# Design review of a minibinder against Immunity protein 7

Target, Immunity protein 7: MINLGVRVEFYERVGQVGEPSEGYLGALERTEGYRAAAVPAVGTFLMAASLRVVDRETALPLPGPIRLPVRDVEHHLVPERDGKVPVWWDSYNEPGPTVVVHVALGSAPGGELLRRMIRQYVADGWECSGPEGSDLREYSLEARRDLGL

Starting binder: MNYKILQVTEKEALLQATVKLKSGKETLLYVYIAILEDGEVEATAYYYDDDGEVHFYNFNPEIDTELSLEEIMEKAIEEGAEIYQEVADELNS

In silico complex, binder last:
């Protein structure tokens, strides 16, 4: 079992495999991670329902895509010498997953769908990053206010 | 065209149907419907292409906001079926 970090990125257009995506709109990331049996391969899917951590306000459908396409896997190596991690590594790195999968979504969902997606992710402990004034950032702040976070 | 209602509440619905892509491959098309505070409706369709990429299409069905929430949702689901057909036609154009 591994501790898997998950990052969902939004773009105006997602590139084909091997090509860059365009028009970065922001991202959601959960650094607390998920327990997984193995590292998901690029080109496979995460089931969005498995990302739910806390109960919702209501028994609503999961807003957004049911399957989340894995576009990248990021491996963070931990250096060792004589079985010990260097002091500089401990000083600069926070606890968390050393493997992070990236999901890329294109054409940003509609306003209310996106707002409800962001609210559910924030409620599950995800953090939002993105350009100042972007819809992702504004909806994240709104969600944090409403949830008392 | 046949679709399933995966879930419906007072203010949200999620519909699912199968659509054929130009490649001949079948994929699932979803329509998410939300009734806003003012009674306006937003709908978002999404599907997965041959490369597994998710595409979104946004709509604002025009439905009389003076209707009851139940009536608005019923009409929104009917509009969702037309949205589904419109997206299917776009995919095959």
């Amino acid at each position: 079992m591994i501790n898997l970090g998950v990052r969902v990125e939004f773009y105006e257009r997602v590139g084909q495999v091997g090509e860059p995506s365009e028009g970065y709109l922001g991202a959601l990331e959960r650094t607390e991670g998920y327990r997984a049996a193995a590292v998901p391969a690029v080109g496979t899917f995460l089931m969005a329902a498995s990302l739910r951590v806390v109960d919702r306000e209501t028994a609503l459908p999961l807003p957004g895509p049911i399957r989340l396409p894995v576009r990248d896997v990021e491996h963070h190596l931990v250096p060792e010498r004589d079985g010990k991690v260097p002091v500089w590594w401990d000083s600069y790195n926070e606890p968390g997953p050393t493997v992070v999968v990236h999901v890329a979504l294109g054409s940003a969902p509609g306003g209310e769908l996106l707002r409800r997606m962001i609210r559910q992710y924030v409620a599950d402990g995800w953090e939002c990053s993105g350009p100042e004034g972007s819809d992702l950032r504004e909806y994240s702040l709104e969600a944090r206010r409403d949830l008392g976070l | 065209m046949n679709y399933k209602i995966l879930q419906v509440t007072e203010k949200e619905a999620l519909l699912q149907a199968t659509v054929k892509l130009k490649s001949g491959k079948e994929t699932l098309l979803y329509v998410y419907i939300a009734i806003l505070e003012d009674g306006e409706v937003e709908a978002t369709a999404y599907y997965y292409d041959d490369d597994g990429e998710v595409h979104f299409y946004n709509f604002n069905p025009e439905i009389d906001t003076e209707l009851s929430l139940e009536e608005i949702m019923e009409k929104a689901i009917e509009e969702g079926a037309e949205i589904y057909q419109e997206v299917a036609d776009e995919l095959n154009s």

All structures and binding changes described here were computed, not measured.

Step 1. Our model suggested that L14F enhanced recognition of the target. On the binder's second strand, leucine had rested against target P61, whereas the larger ring lay against target I66. Elsewhere, binder Y32 met target E112, binder Y46 hydrogen-bonded to the backbone of target I66, and binder E53 formed a salt bridge with target R71, so the benefit may have been spread across the sheet. This variant became the template, the best design so far and the basis for further swaps.

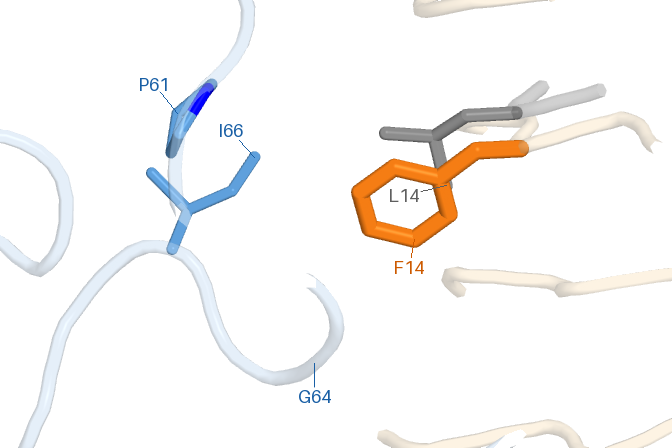
L14F near target P61, G64 and I66, with the old side chain gray, the new one orange and target residues blue. Each close-up shows one of several predicted models, with close polar atoms joined by dashes; the text follows the consensus of the predictions, so the two can differ.

Step 2. Against the template, Q7S/E12Q/E42R/Y48R was predicted to make a far poorer binder, with no reliable placement on the target. Binder Q7 had touched target L60, binder E12 had paired with target R116, and binder E42 had hydrogen-bonded to the backbone of target E112. Binder Y48 had lain against target F45 and R67, where an arginine might be repelled. No single swap could be blamed, and none was kept.

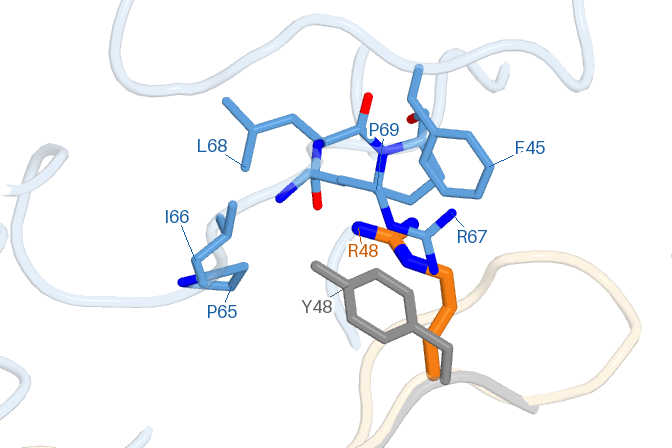
Y48R overlaid on the earlier pose, near target F45, I66, R67 and P69.

Step 3. For mutant D51N, predicted target binding was essentially preserved. This binder loop aspartate had no consistent partner, and asparagine only grazed target Q16. The charge seemed to matter little at this edge of the interface, and the template stayed as it was.

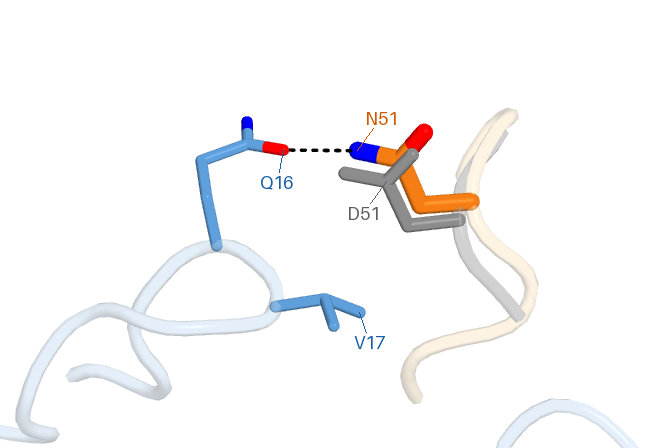
D51N beside target Q16 and V17.

Step 4. Benchmarked against the template, the Q7E/Y32E/Y48L/F56P variant ranked far lower for predicted binding. It had no dependable pose and was dropped. Three aromatic binder residues had gone at once: Y32 from target E112 and L113, Y48 from target F45 and R67, and F56 from target P65 and P109. Glutamate at 32 may also have repelled target E112, and proline at 56 may have disrupted the backbone hydrogen bond to target S107.

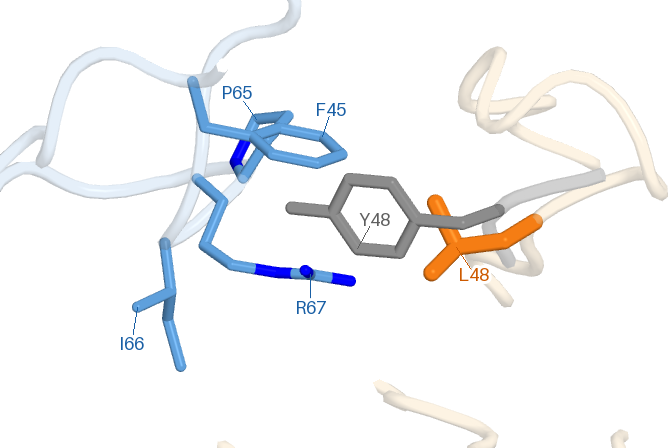
Y48L overlaid on the earlier pose, near target F45, P65, I66 and R67.

Step 5. The model suggested that N2D did not appreciably affect recognition of the target. Neither residue at this binder loop position made a lasting contact. Binder Y32 lost its contact with target E112, apparently at little cost. The swap was not carried forward.

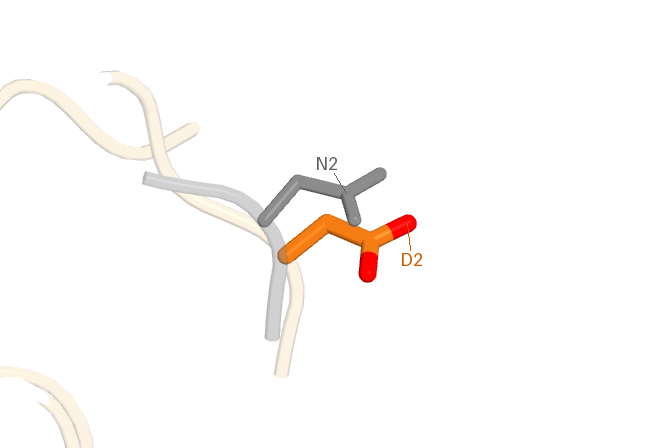
N2D, with no target residue near enough to be drawn.

Step 6. Relative to the template, F14Y/Y30I/Y48K/V54I was predicted to leave a much poorer binder, which could not be placed with confidence. Binder F14 and Y30 had shared target I66, while binder V54 had nestled among target P65, P69 and L105. Reshaping these hydrophobic contacts may have spoiled the fit, and lysine at 48 would have brought a positive charge toward target R67. All four swaps were discarded.

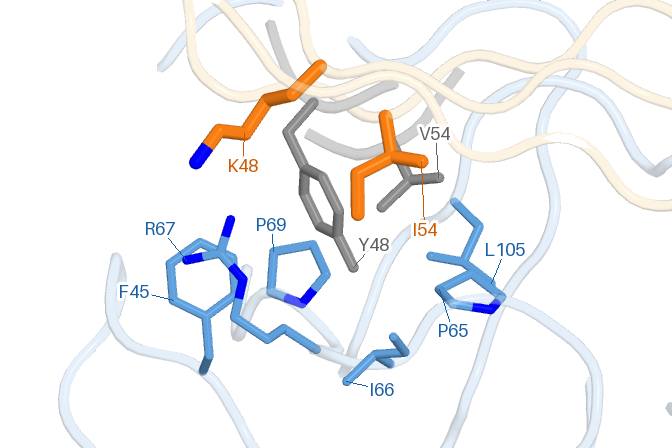
V54I/Y48K overlaid on the earlier pose, near target F45, P65, R67, P69 and L105.

Step 7. In mutant E53M, computed target binding stayed about level. On the binder's fifth strand, the salt bridge to target R71 gave way to a nonpolar contact with target P69. Binder F14 also reached target L62, and binder F56 settled against target S107. These gains may have offset the lost ion pair, or that pair may have contributed little. The template retained E53.

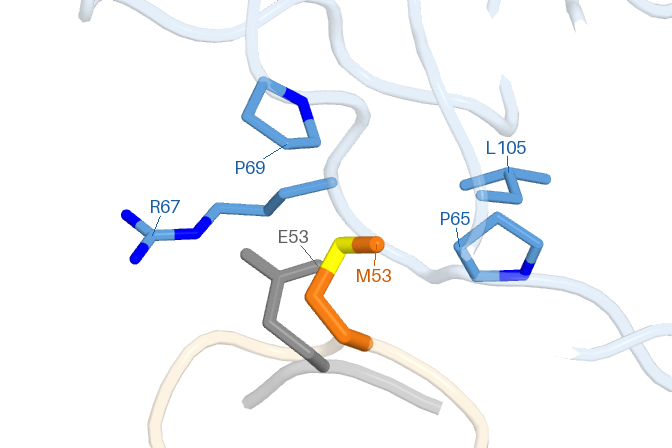
E53M near target P65, R67, P69 and L105, with the old binder overlaid on the new pose.

Step 8. Compared with the template, the E42W variant ranked far lower for modelled binding, and no credible complex emerged. Glutamate on the binder's fourth strand had hydrogen-bonded to the backbone of target E112. Tryptophan cannot accept such a bond as a carboxylate does, and it is much bulkier, so either lost bonding or crowding could explain the result. The swap was rejected.

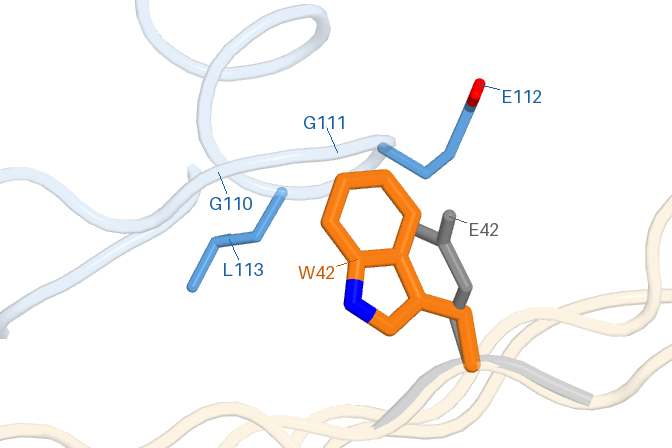
E42W overlaid on the earlier pose, near target G110, G111, E112 and L113.

Step 9. Our model suggested that V54Q severely hindered recognition of the target, leaving the pose uncertain. Valine on the binder's fifth strand had fitted against target P65, P69 and L105 while its backbone paired with that of target G106. A longer, polar side chain probably suited this hydrophobic patch badly, and valine's preference for strands may have supported the backbone pairing. V54 stayed.

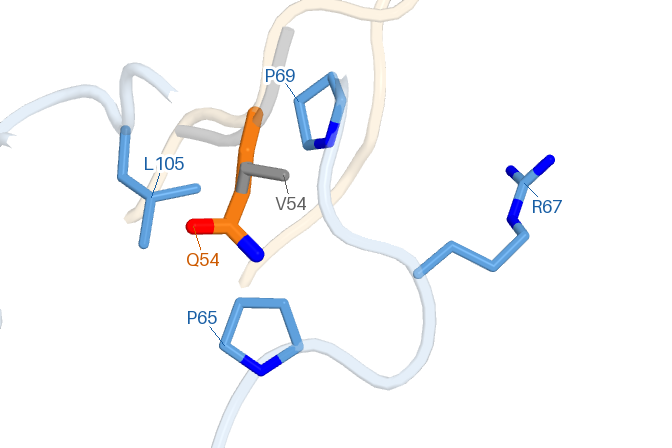
V54Q overlaid on the earlier pose, near target P65, R67, P69 and L105.

Step 10. Against the template, A34Y was predicted to make a poorer binder. Alanine on the binder's third strand had sat against target E112, and tyrosine kept that contact while reaching target R116. Binder Y32 lost touch with target E112, but that had happened harmlessly in step 5. The contacts therefore did not explain the decline, though crowding was possible. Alanine was retained.

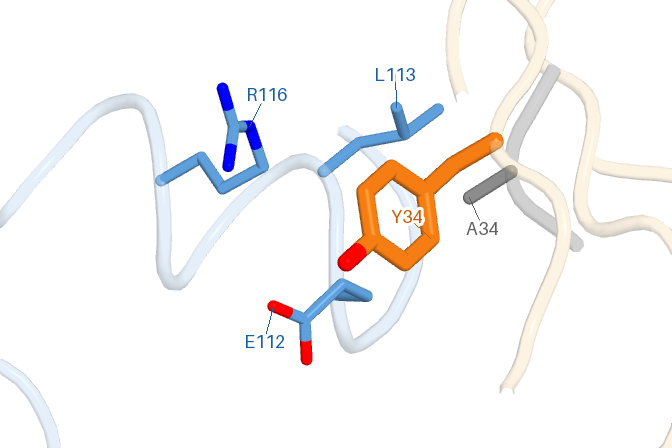
A34Y beside target E112, L113 and R116.

Step 11. For mutant L6V/F14L/Y32F/N58F, predicted target binding was sharply diminished, with no trustworthy pose. The set reversed the swap from step 1 and removed the hydroxyl of binder Y32, which had lain against target E112 and L113. It also put a large ring where binder N58 had only brushed target P109 and G110. Binder L6 had scarcely reached target I66. The effects could not be separated, and the template stood.

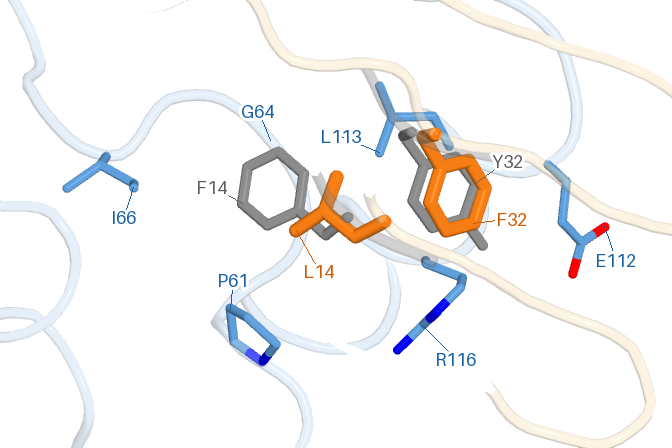
Y32F/F14L near target P61, I66, E112, L113 and R116.

Step 12. Benchmarked against the template, the Q7K/E42D/D51N/H55F variant ranked higher for predicted binding. On the binder's fifth strand, H55 had lacked a stable partner, whereas phenylalanine lay against target R13 and G106. The shorter binder D42 kept the hydrogen bond to the backbone of target E112 and also packed against that residue. Binder N51 only skimmed target R67, and binder position 7 traded contact with target L60 for a seemingly unfavorable positive charge near target R116. The pose shifted: binder F14 gained target R116 and binder F56 added packing against target S107, while binder Y30 left target I66 and binder Y46 left target G64 and P65. F55 and D42 were plausible contributors, but neither was isolated here. All four swaps entered the new template.

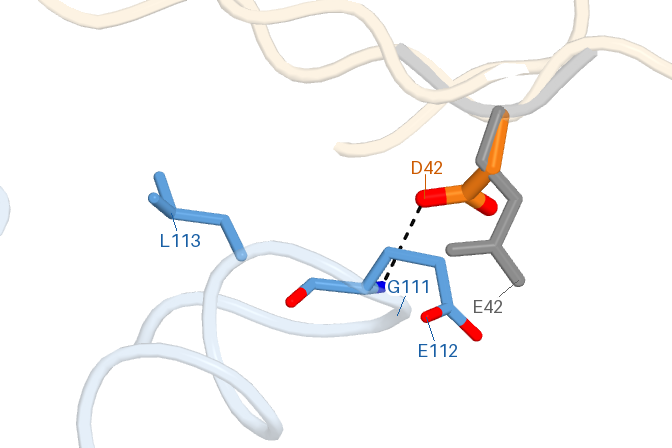
E42D near target G111, E112 and L113, with the old binder overlaid on the new pose.

Step 13. The model suggested that D42A/E53L/V54P/F56P greatly hindered recognition of the target, and it found no convincing placement. The backbones of binder V54 and F56 had hydrogen-bonded to the target loop at G106 and S107. Proline lacks an amide hydrogen and distorts strands, so it probably disrupted this pairing. The binder carboxylates that had engaged target R71 and the backbone of target E112 were also gone. The set was dropped.

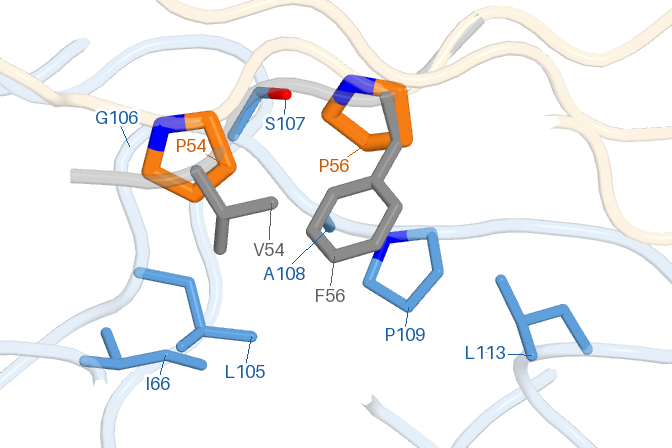
F56P/V54P overlaid on the earlier pose, near target L105, G106, S107, P109 and L113.

Step 14. Set against the template, A34K/Y46F/E53Y/F55Q was predicted to give a far poorer binder, with an unresolved pose. Lysine added bulk where binder A34 had met target E112, and binder Y46 lost its hydroxyl beside target L62, P63 and L113. The other swaps removed the charge paired with target R71 and the ring resting on target R13 and G106. Any of these might have contributed, and none was adopted.

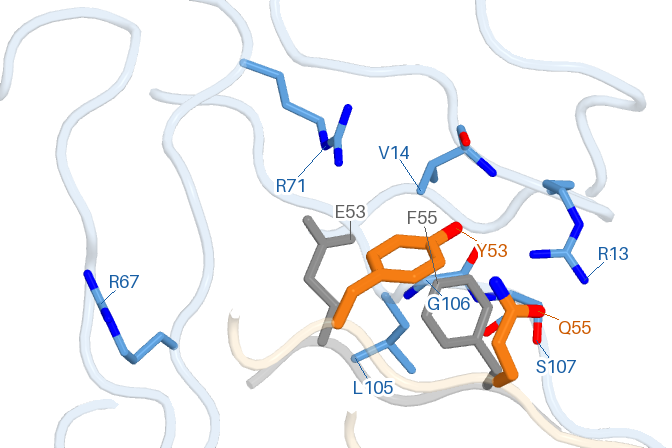
E53Y/F55Q overlaid on the earlier pose, near target R13, R67, R71 and G106.

Step 15. In mutant Y30Q/Y32K/V54H/F56V, computed target binding fell steeply, and no reliable complex was obtained. Polar residues replaced binder Y30 at target P63, binder Y32 at target E112 and L113, and binder V54 at target L105. Valine was also unlikely to cover the area that binder F56 had spanned across target L105, S107, A108, P109 and L113. A broad loss of hydrophobic packing was the likely cause, and the template was unchanged.

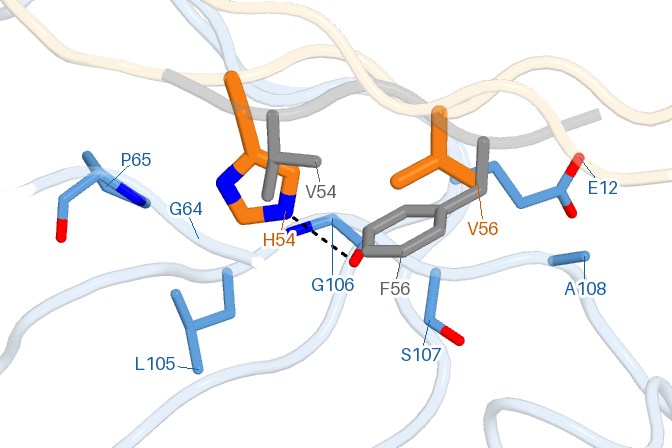
F56V/V54H near target P65, L105, G106, S107 and A108.

Step 16. Compared with the template, the L6V/F14L/F55H/N58E variant ranked lower for predicted binding. Binder position 6 had no regular partner in either form, and position 14 moved from target P61 and R116 to target L60 and P61. Histidine at 55 gave up target R13 and G106, and binder F56 lost its backbone hydrogen bond to target S107. Binder E58 hydrogen-bonded to the backbone of target G110 and binder K7 touched target L60, but these gains apparently did not make up for the losses. The set was not kept.

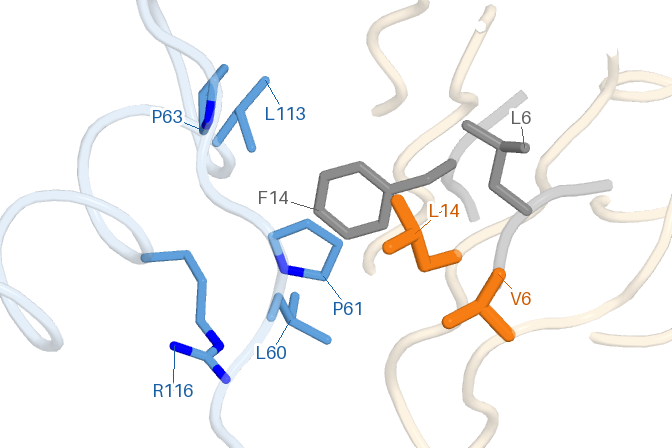
F14L/L6V near target L60, P61, P63, L113 and R116.

Step 17. Our model suggested that F55L hindered recognition of the target. The binder's phenylalanine had covered target R13 and G106, whereas leucine made only glancing contact with target S107. Hydrophobicity alone thus seemed insufficient, perhaps because a flat ring lies better against an arginine and an exposed glycine backbone. F55 was retained.

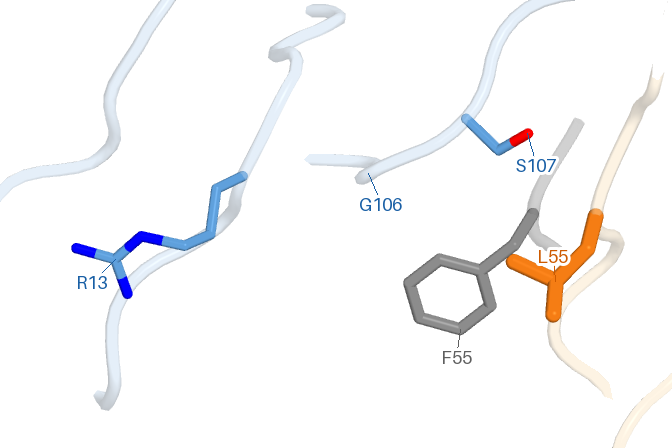
F55L beside target R13, G106 and S107.

The best design was the template from step 12, carrying Q7K/L14F/E42D/D51N/H55F. It ranked far above the starting binder for predicted binding, and its interface was modelled with confidence.

Final binder: MNYKILKVTEKEAFLQATVKLKSGKETLLYVYIAILEDGEVDATAYYYDDNGEVFFYNFNPEIDTELSLEEIMEKAIEEGAEIYQEVADELNS

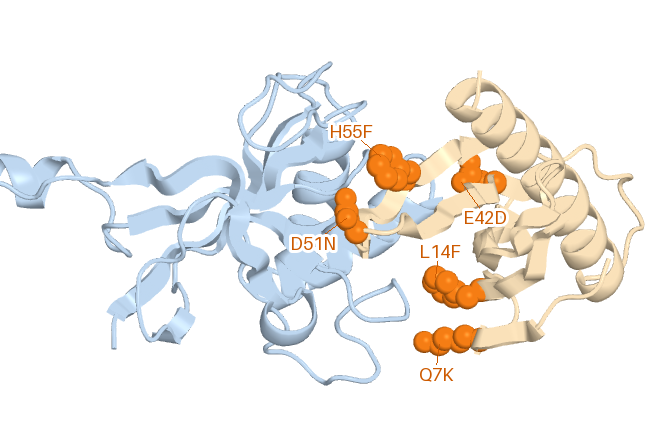
The final complex, with the target pale blue, the binder pale orange and side chains that differ from the start as orange spheres.

The predictions favored a binder whose fifth strand paired, through its backbone, with the target loop at G106 and S107. That strand did best with valine at 54 against target L105, phenylalanine at 55 against target R13 and G106, and phenylalanine at 56 across the loop and target L113. Single swaps supported the choices at 54 and 55, while the case for 56 rested on contacts and combined swaps.

They also favored phenylalanine over leucine at binder position 14, an acidic residue at 42 to hydrogen-bond with the backbone of target E112, and a small residue at 34. Binder Y30, Y32, Y46 and Y48 together covered target L62, P63, I66, E112 and L113, although none was changed alone. Binder positions 2, 51 and 53 each tolerated the single swap tried there.

The clearest things to avoid in the binder were tryptophan at 42 and glutamine at 54, followed by tyrosine at 34 and leucine at 55. Every set that put proline in the fifth strand or replaced an interface tyrosine was also predicted to bind far worse.